Designing a minibinder against a DUF2267 protein

The target is a DUF2267 domain-containing protein from Rhodobacterales, possibly a single domain of it. The binding site is a largely helical surface with adjoining loops.

Target sequence: MPMPWTFRHPGKEWTAFLDDIREIMDTPSSNVAYTAAEGVFAAFRARLSIQTALDFAQVLPSVPRALFVQGWRVADPLPWAGPDDYLAEVRALRADHNFVSDNAVEAVSYALHRALRPGDLDRALARIGPEAQAFWRLEGYAPEDLAPGIR

The binder has 67 residues and meets the site with two helices.

Starting sequence: HLSREDILDMAVVYFDRALKRLRDENAGNGDDGDNDDRVQIFLRQLDPEIKFLLRFAEDDDDDDDDS

In silico complex, binder last:
């Protein structure tokens, strides 16, 4: 019996998500893109209460959603920080083999904006607060590059 | 007889239902230490399904992109 979500293409969505990250990071490596996504999700998740993290996970496509909760150790939220701090946290993941570029957070943000329906990310971040909005904010991208409202 | 895409779809369905149930139940319980422990236990129980899903999604075969 088909279920409504069985008509989605999670593998294709995931490939497109990684492709977008690779494009911005200018790397051919899917492993580097995966590491960037894992690290950026972990850095963001660490600042969220349990309920907020579960609510945010619901807006993600299925495979990124699984990555977002993978390895999650429930703990008190860390204080929000700045871009240099988040990048350092991403690079600390697999420190011996981590080749993410300085723009890793930007790259994951670009991919996430493009992976979601117009307005879904903005609404989710607005429910969390201005520090969450700042974490994912992109500068220098044309609206058509993020395709808001065309999807 | 199941394709890789069919297997991924089944894993996604199971994971999505389980996580949504956790979210909905947690929303009803508030934020205290017993609730945190329950969430952590649920996440740990779900970990094999998460790993399975991510392993299938990490397909290095570029030809499967055209499913």
């Amino acid at each position: 019996m088909p279920m409504p979500w069985t008509f989605r293409h999670p593998g294709k969505e995931w490939t497109a998500f990684l492709d977008d990250i690779r494009e911005i990071m200018d790397t051919p490596s899917s492993n580097v893109a995966y590491t960037a996504a894992e690290g950026v999700f972990a850095a963001f998740r660490a600042r969220l209460s349990i309920q907020t993290a579960l609510d945010f996970a619901q807006v993600l496509p299925s495979v990124p959603r699984a990555l977002f909760v993978q390895g999650w150790r429930v703990a008190d939220p860390l204080p929000w920080a700045g871009p240099d701090d988040y990048l350092a946290e991403v690079r600390a993941l697999r420190a011996d083999h981590n080749f993410v570029s300085d723009n890793a957070v930007e790259a994951v943000s670009y991919a996430l904006h493009r992976a979601l329906r117009p307005g879904d990310l903005d609404r989710a971040l607005a429910r969390i607060g201005p520090e969450a909005q700042a974490f994912w904010r992109l500068e220098g991208y044309a609206p058509e590059d993020l395709a808001p409202g065309i999807r | 007889h199941l394709s890789r895409e069919d297997i991924l779809d089944m894993a996604v369905v199971y994971f999505d239902r389980a996580l949504k149930r956790l979210r909905d139940e947690n929303a009803g319980n508030g934020d205290d230490g017993d609730n945190d422990d329950r969430v952590q236990i649920f996440l740990r129980q779900l970990d094999p399904e998460i790993k399975f899903l991510l392993r299938f999604a990490e397909d290095d075969d570029d030809d499967d992109d055209d499913s």

All structures and outcomes here are computed by a model, and real binding may differ. Each candidate is made from the best design so far and compared with it.

What happens when the binder takes Glu5→Asp and Asp9→Ser?

Prediction: The ranking hardly moves, and the starting design stays. Binder position 5 grazes target His9 with either acid, while Ser9 gives up most of the aspartate's packing on target Pro10. These contacts seem to contribute little.

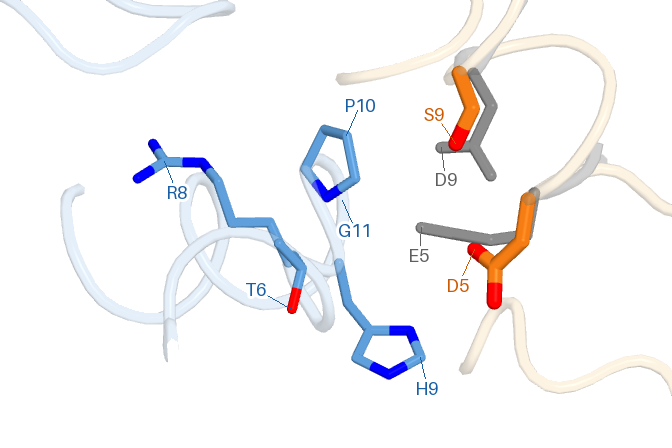
Glu5→Asp and Asp9→Ser near target His9 and Pro10, with old side chains gray, new ones orange and target residues blue. Here and below, any dashes link polar atoms that lie close in one sampled model; the text counts only contacts that most of the models share.

How does the binder fare with Glu5→Ser and Asp47→Asn?

Prediction: It ranks about level, and neither substitution is kept. Ser5 has no stable contact. In the second helix, Asn47 donates a hydrogen bond to the backbone of target Gly71, which the aspartate only brushed, but the pair brings no net benefit.

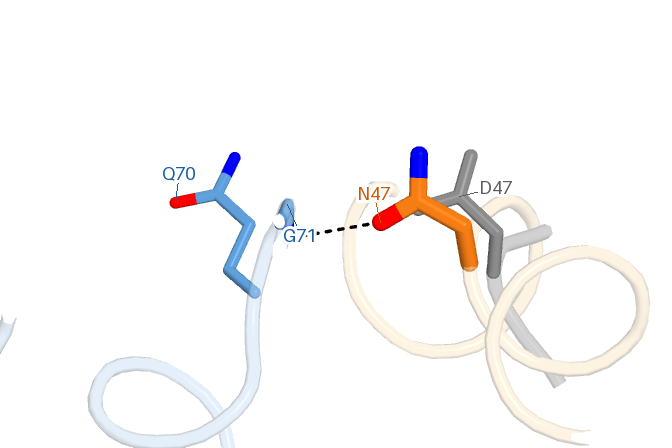
Asp47→Asn beside target Gln70 and Gly71.

What follows from Arg23→His and Glu58→Met?

Prediction: The candidate ranks better and becomes the best design so far. Binder His23 packs on target Leu54, Asp55 and Gln58 as the arginine did, with a hydrogen bond to Asp55 replacing the salt bridge. Binder Glu58 hardly reached target Trp14, whereas Met58 lies against Trp14, Leu18, Ser30 and Tyr34. A flexible, nonpolar side chain plausibly suits this largely hydrophobic patch, though the two substitutions are not tested separately.

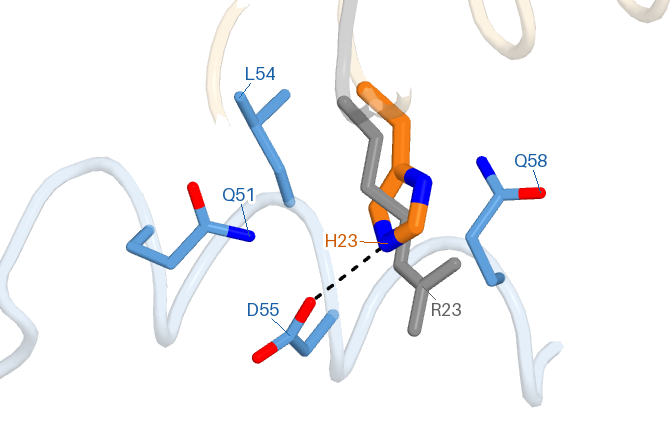
Arg23→His among target Gln51, Leu54, Asp55 and Gln58.

Where do Glu5→Leu and Phe15→His leave the design?

Prediction: It ranks far worse, and both are dropped. Binder Phe15, in the first helix, rests on target Arg65, Ala66 and Val69, but the more polar histidine holds no lasting contact. Leu5 also loses the hydrogen bond that Glu5 makes to target His9 in the best design so far. Since earlier substitutions at position 5 were tolerated, the lost nonpolar packing at position 15 is the likelier cause.

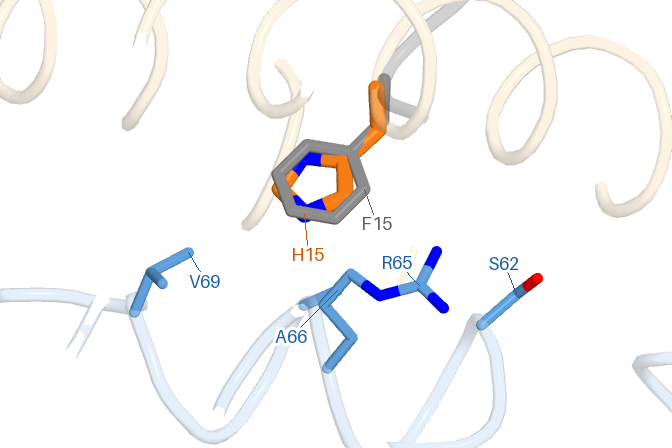
Phe15→His beside target Arg65, Ala66 and Val69.

What is the effect of His23→Arg with Asn26→Ser?

Prediction: There is little difference, so His23 and Asn26 remain. Arginine restores the salt bridge to target Asp55. Ser26 still hydrogen-bonds to target Gln51 but no longer packs on target Leu54. Position 23 appears to accept either residue, which suggests that Met58 drove the earlier gain.

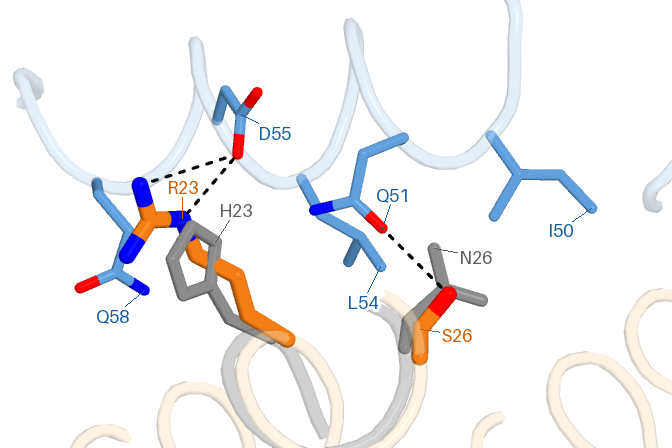
His23→Arg and Asn26→Ser near target Gln51, Leu54 and Asp55.

How does a candidate with Gly30→Glu and Asp36→Lys compare?

Prediction: It scores above the best design so far and takes its place. Binder Lys36 keeps the aspartate's packing on target Val74, gives up target Ile50, and forms a salt bridge with target Asp76. Putting a positive charge near that acid is a plausible source of the gain.

Position 30, in the binder's connecting loop, has no stable contact before or after. Its neighbor Asp31, however, now packs on target Ile50 and hydrogen-bonds to its backbone, so Glu30 may help by shaping the loop. Binder Arg44 also comes close to the like-charged target Arg73.

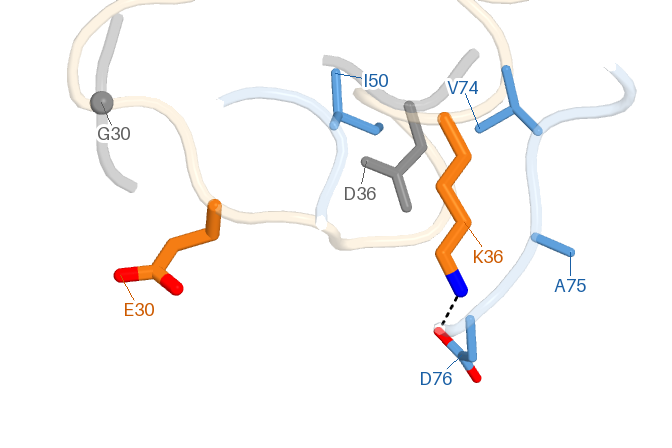
Asp36→Lys and Gly30→Glu, with target Ile50, Val74 and Asp76.

What do Asn35→Tyr and Asp61→Tyr do?

Prediction: Predicted affinity is lower, and the pair is discarded. Binder Asn35 only skimmed target Ile50, while Tyr35 packs on it and hydrogen-bonds to target Gln51. Tyr61 reaches target Ser30 from a position that had no stable contact. Meanwhile, binder Asn26 and the Ala27 backbone lose their hydrogen bonds to Gln51, and Asn26 leaves target Leu54. The new contacts may come at the expense of established ones.

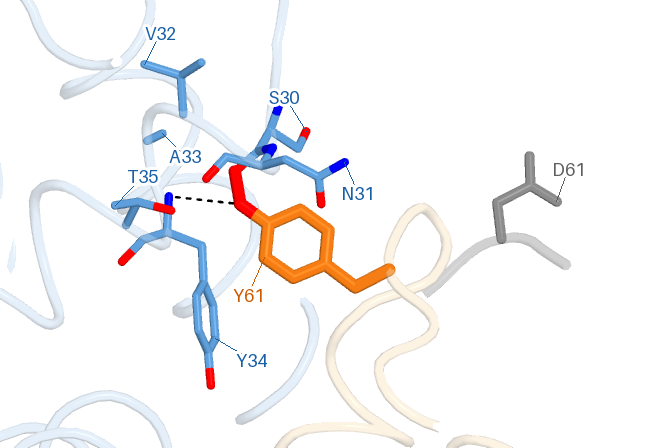
Asp61→Tyr near target Ser30 and Tyr34, with the old binder laid onto the new pose.

And if Asn35→Tyr is paired with Ile50→Val?

Prediction: This candidate also ranks lower and is set aside. Binder Val50 packs on target Ala66 and Gln70 just as the isoleucine did. Tyr35 again engages target Ile50 and Gln51, and the same Asn26 and Ala27 contacts disappear. The repetition points to Tyr35, whose ring probably disrupts the arrangement around Gln51.

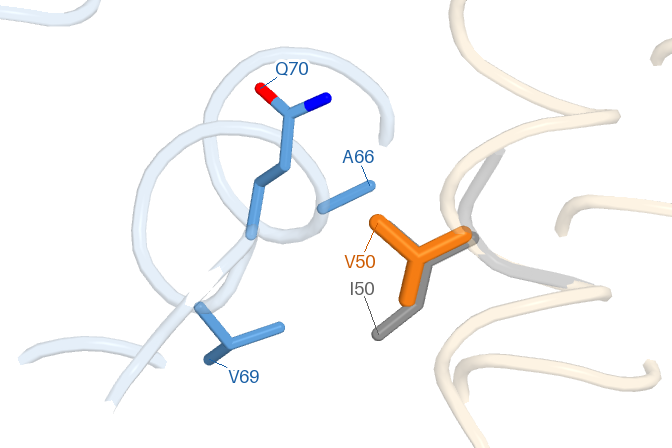
Ile50→Val beside target Ala66, Val69 and Gln70.

What comes of Leu22→Phe and Val39→Phe?

Prediction: The result is a predicted loss, so neither is kept. Binder Phe39 extends the valine's contact with target Ile50 to Leu54, Trp72 and Val74. Phe22, however, scarcely meets target Leu54, on which the leucine packed, and binder Asn26 loses that contact too. Two large rings may crowd this area, though their separate effects are unknown.

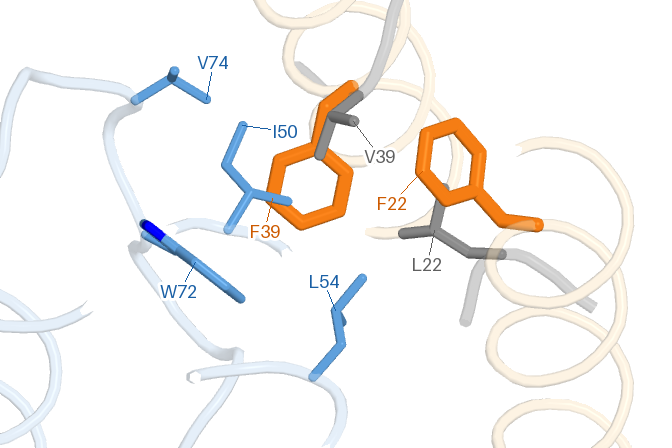
Leu22→Phe and Val39→Phe around target Ile50, Leu54, Trp72 and Val74.

Where does the binder rank with Asp16→Glu and Asp61→Tyr?

Prediction: It ranks much as before, and neither carries forward. Binder Glu16 keeps the aspartate's hydrogen bond to target Ser62 and salt bridge to Arg65, and adds a bridge to Arg8. Tyr61 now hydrogen-bonds to target Thr15 and packs on Leu18 and Ser30. The contacts do not explain why nothing is gained, but tolerance of Tyr61 here strengthens the case against Tyr35.

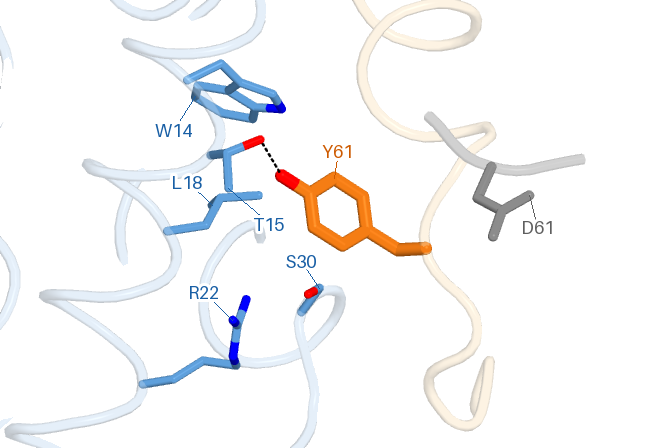
Asp61→Tyr near target Thr15, Leu18 and Ser30, with the old binder laid onto the new pose.

How do Leu22→Val and Met58→Lys affect the design?

Prediction: It scores below the best design so far, and both are rejected. Binder Val22 still packs on target Leu54. Lys58 retains only target Tyr34, losing the methionine's contacts with Trp14 and Ser30. Like glutamate before it, lysine probably suits this patch poorly because of its charge, although the shorter Val22 could also contribute.

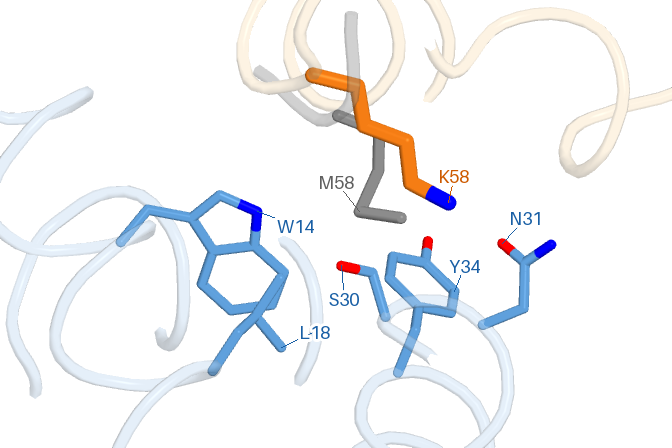
Met58→Lys beside target Trp14, Ser30 and Tyr34.

What happens with Phe15→Leu and Ile50→Val?

Prediction: Predicted affinity is essentially unchanged, and the best design so far stands. Binder Leu15 keeps target Ala66 but loses Arg65 and Val69, while Val50 preserves the contacts with Ala66 and Gln70. Set beside the histidine result, this suggests that position 15 needs a nonpolar side chain more than a ring.

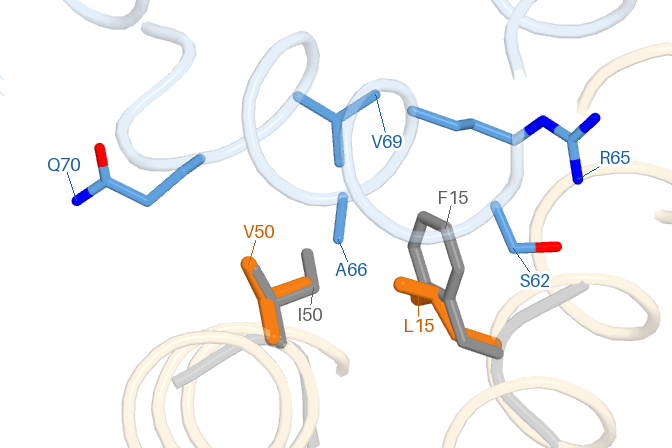
Phe15→Leu and Ile50→Val near target Arg65, Ala66, Val69 and Gln70.

How does the pairing of Val12→Tyr and Ala27→Thr turn out?

Prediction: It ranks worse and is not retained. Binder Tyr12 adds target Val63 to the valine's contacts with Pro10 and Ser62, but binder Leu8 loses Pro10 and binder Leu53 loses Val63. Thr27 keeps the backbone hydrogen bond to target Gln51. The likeliest reading is that the bulky tyrosine displaces its neighbors.

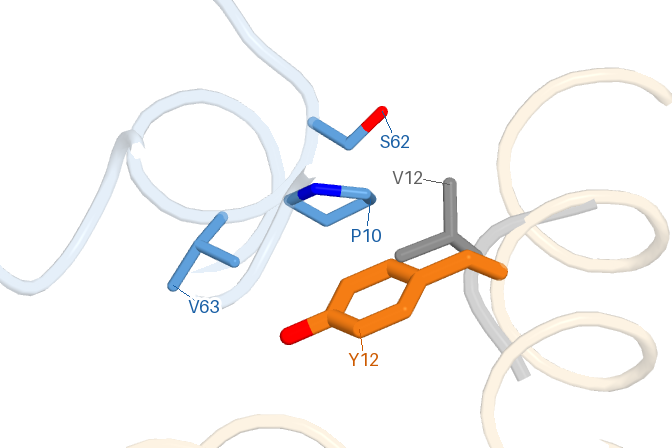
Val12→Tyr among target Pro10, Ser62 and Val63.

What is the outcome of Lys20→Tyr and Asp60→Gln?

Prediction: The candidate ties, roughly, and is passed over. With old or new side chains, binder position 20 only brushes target Gln58, and position 60 only brushes target Gly11. Both seem too peripheral for these substitutions to matter.

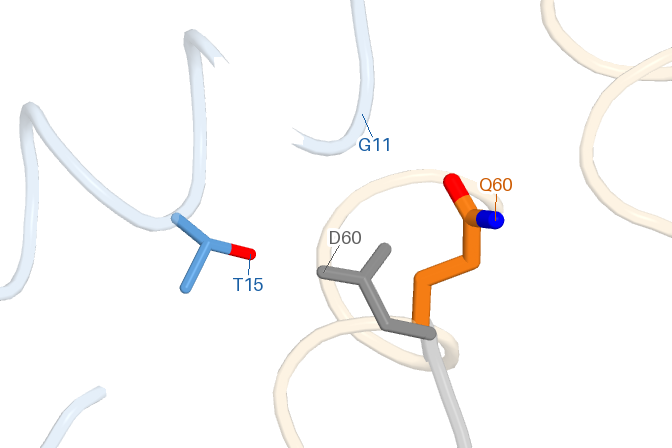
Asp60→Gln near target Gly11 and Thr15.

What about Gln40→Asn with Asp60→Phe?

Prediction: No clear gain or loss appears, so Gln40 and Asp60 stay. Binder Gln40 hydrogen-bonds to the backbone of target Trp72 and Val74. The shorter Asn40 keeps the Val74 bond and packs on Arg73 and Val74, while Phe60 settles against target Gly11. Either amide seems able to serve this target loop.

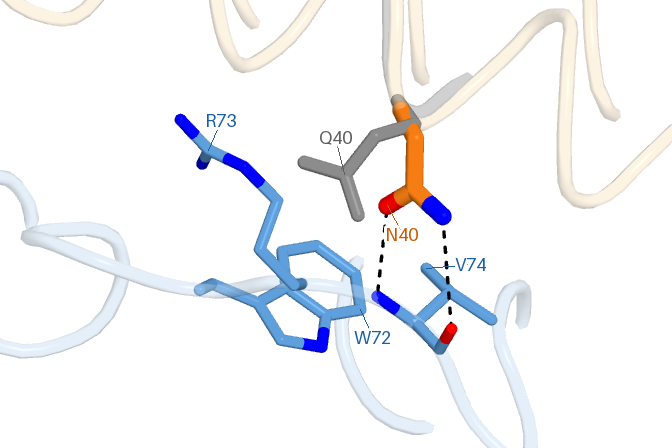
Gln40→Asn beside target Trp72, Arg73 and Val74.

How does the design respond to Asp16→Ser and Arg44→Phe?

Prediction: It holds about the same rank, and neither is adopted. Binder Ser16 replaces the aspartate's bonds to target Ser62 and Arg65 with a hydrogen bond to Arg65 alone. Phe44 makes no stable contact but removes the positive charge near target Arg73. A lost attraction and a relieved repulsion may cancel, or both may be minor.

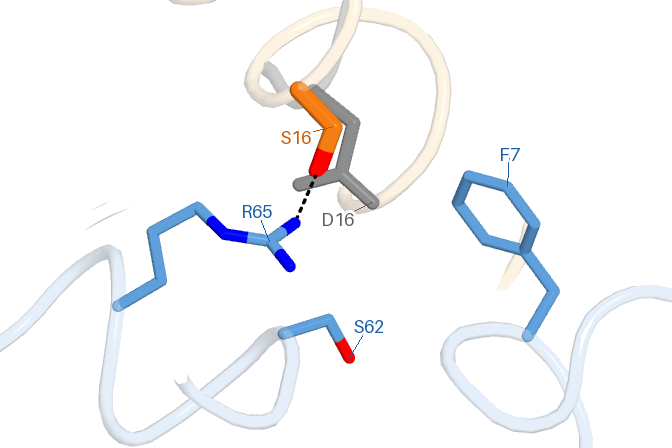
Asp16→Ser near target Ser62 and Arg65.

What results from Leu19→Tyr and Asn26→Thr?

Prediction: The ranking is similar, leaving the best design so far in place. Binder Leu19 packs on target Arg65 and Val69. Tyr19 trades Val69 for target Leu54 and Gln58 and hydrogen-bonds to the Leu54 backbone. Thr26 reproduces the asparagine's contacts, but binder Ala27 and Asp31 lose their hydrogen bonds to the target. The gains and losses may offset each other.

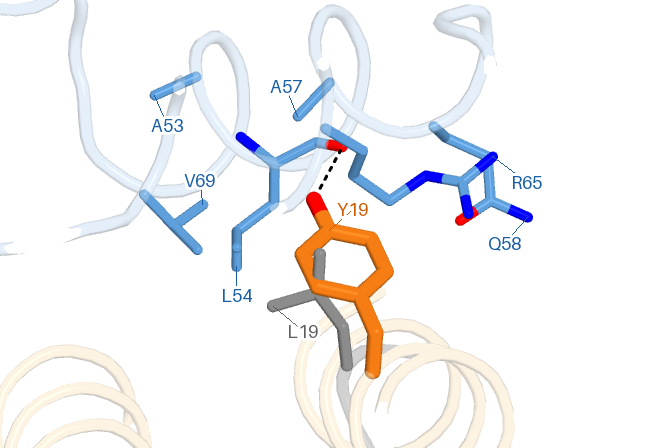
Leu19→Tyr among target Leu54, Gln58, Arg65 and Val69.

Where does a candidate with Leu19→Ile and Ala27→Glu stand?

Prediction: It comes out about even and is not taken up. Binder Ile19 keeps target Val69 but loses Arg65. Glu27 preserves the hydrogen bond to target Gln51, as expected for a bond made by the backbone. That tolerance fits the idea that Tyr12, more than Thr27, caused their shared loss.

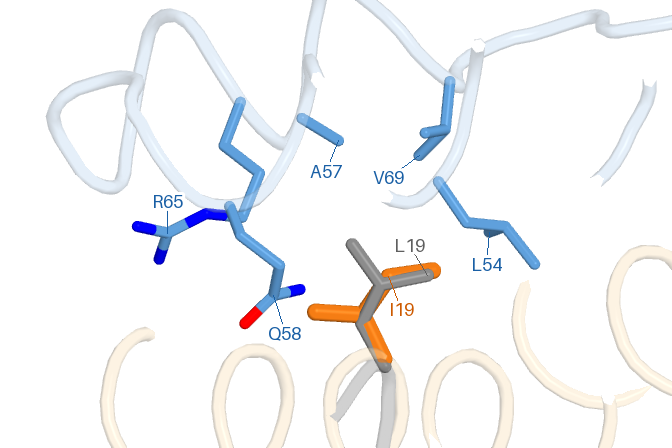
Leu19→Ile near target Arg65 and Val69.

The best design overall carries Arg23→His, Gly30→Glu, Asp36→Lys and Glu58→Met. It ranks far better than the start, and its interface is predicted with confidence.

Final sequence: HLSREDILDMAVVYFDRALKRLHDENAGNEDDGDNKDRVQIFLRQLDPEIKFLLRFAMDDDDDDDDS

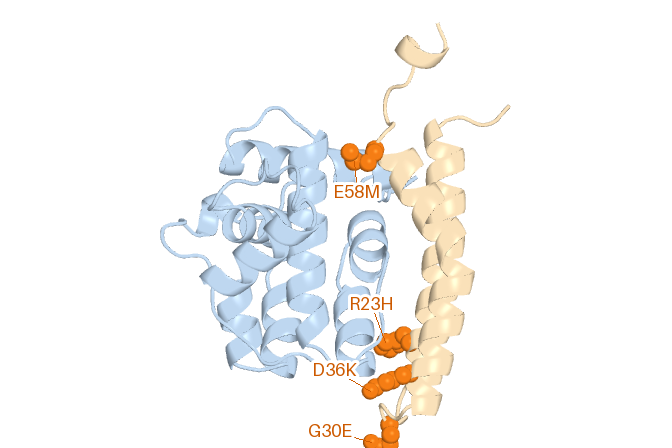
The final complex, with the target pale blue, the binder pale orange and the side chains that differ from the start as orange spheres.

For this target, the predictions favor nonpolar packing along both binder helices. The clearest cases are phenylalanine or leucine at binder position 15, against target Ala66, and methionine at 58, against target Trp14 and Tyr34. Moderately sized Val12, Leu22 and Val39 fit their surroundings, while positions 19 and 50 accept other hydrophobic side chains. Binder Leu8, Leu43, Leu53, Leu54 and Ala57 also pack on the target but are never varied.

Around this packing, the favored polar groups are lysine at binder position 36 for target Asp76, alongside Glu30 in the loop, an amide at 40 for the target's loop backbone, and a small hydrogen-bonding residue at 26 for target Gln51. Binder positions 16 and 23 tolerate more than one polar partner for target Arg65 and Asp55, respectively.

The predictions argue against histidine at binder position 15, a charge at 58, tyrosine at 12 or 35, and phenylalanines at 22 and 39 together, though each judgment rests on paired substitutions. Extra contacts from a large side chain are no assurance of a predicted gain, especially when neighboring residues lose theirs.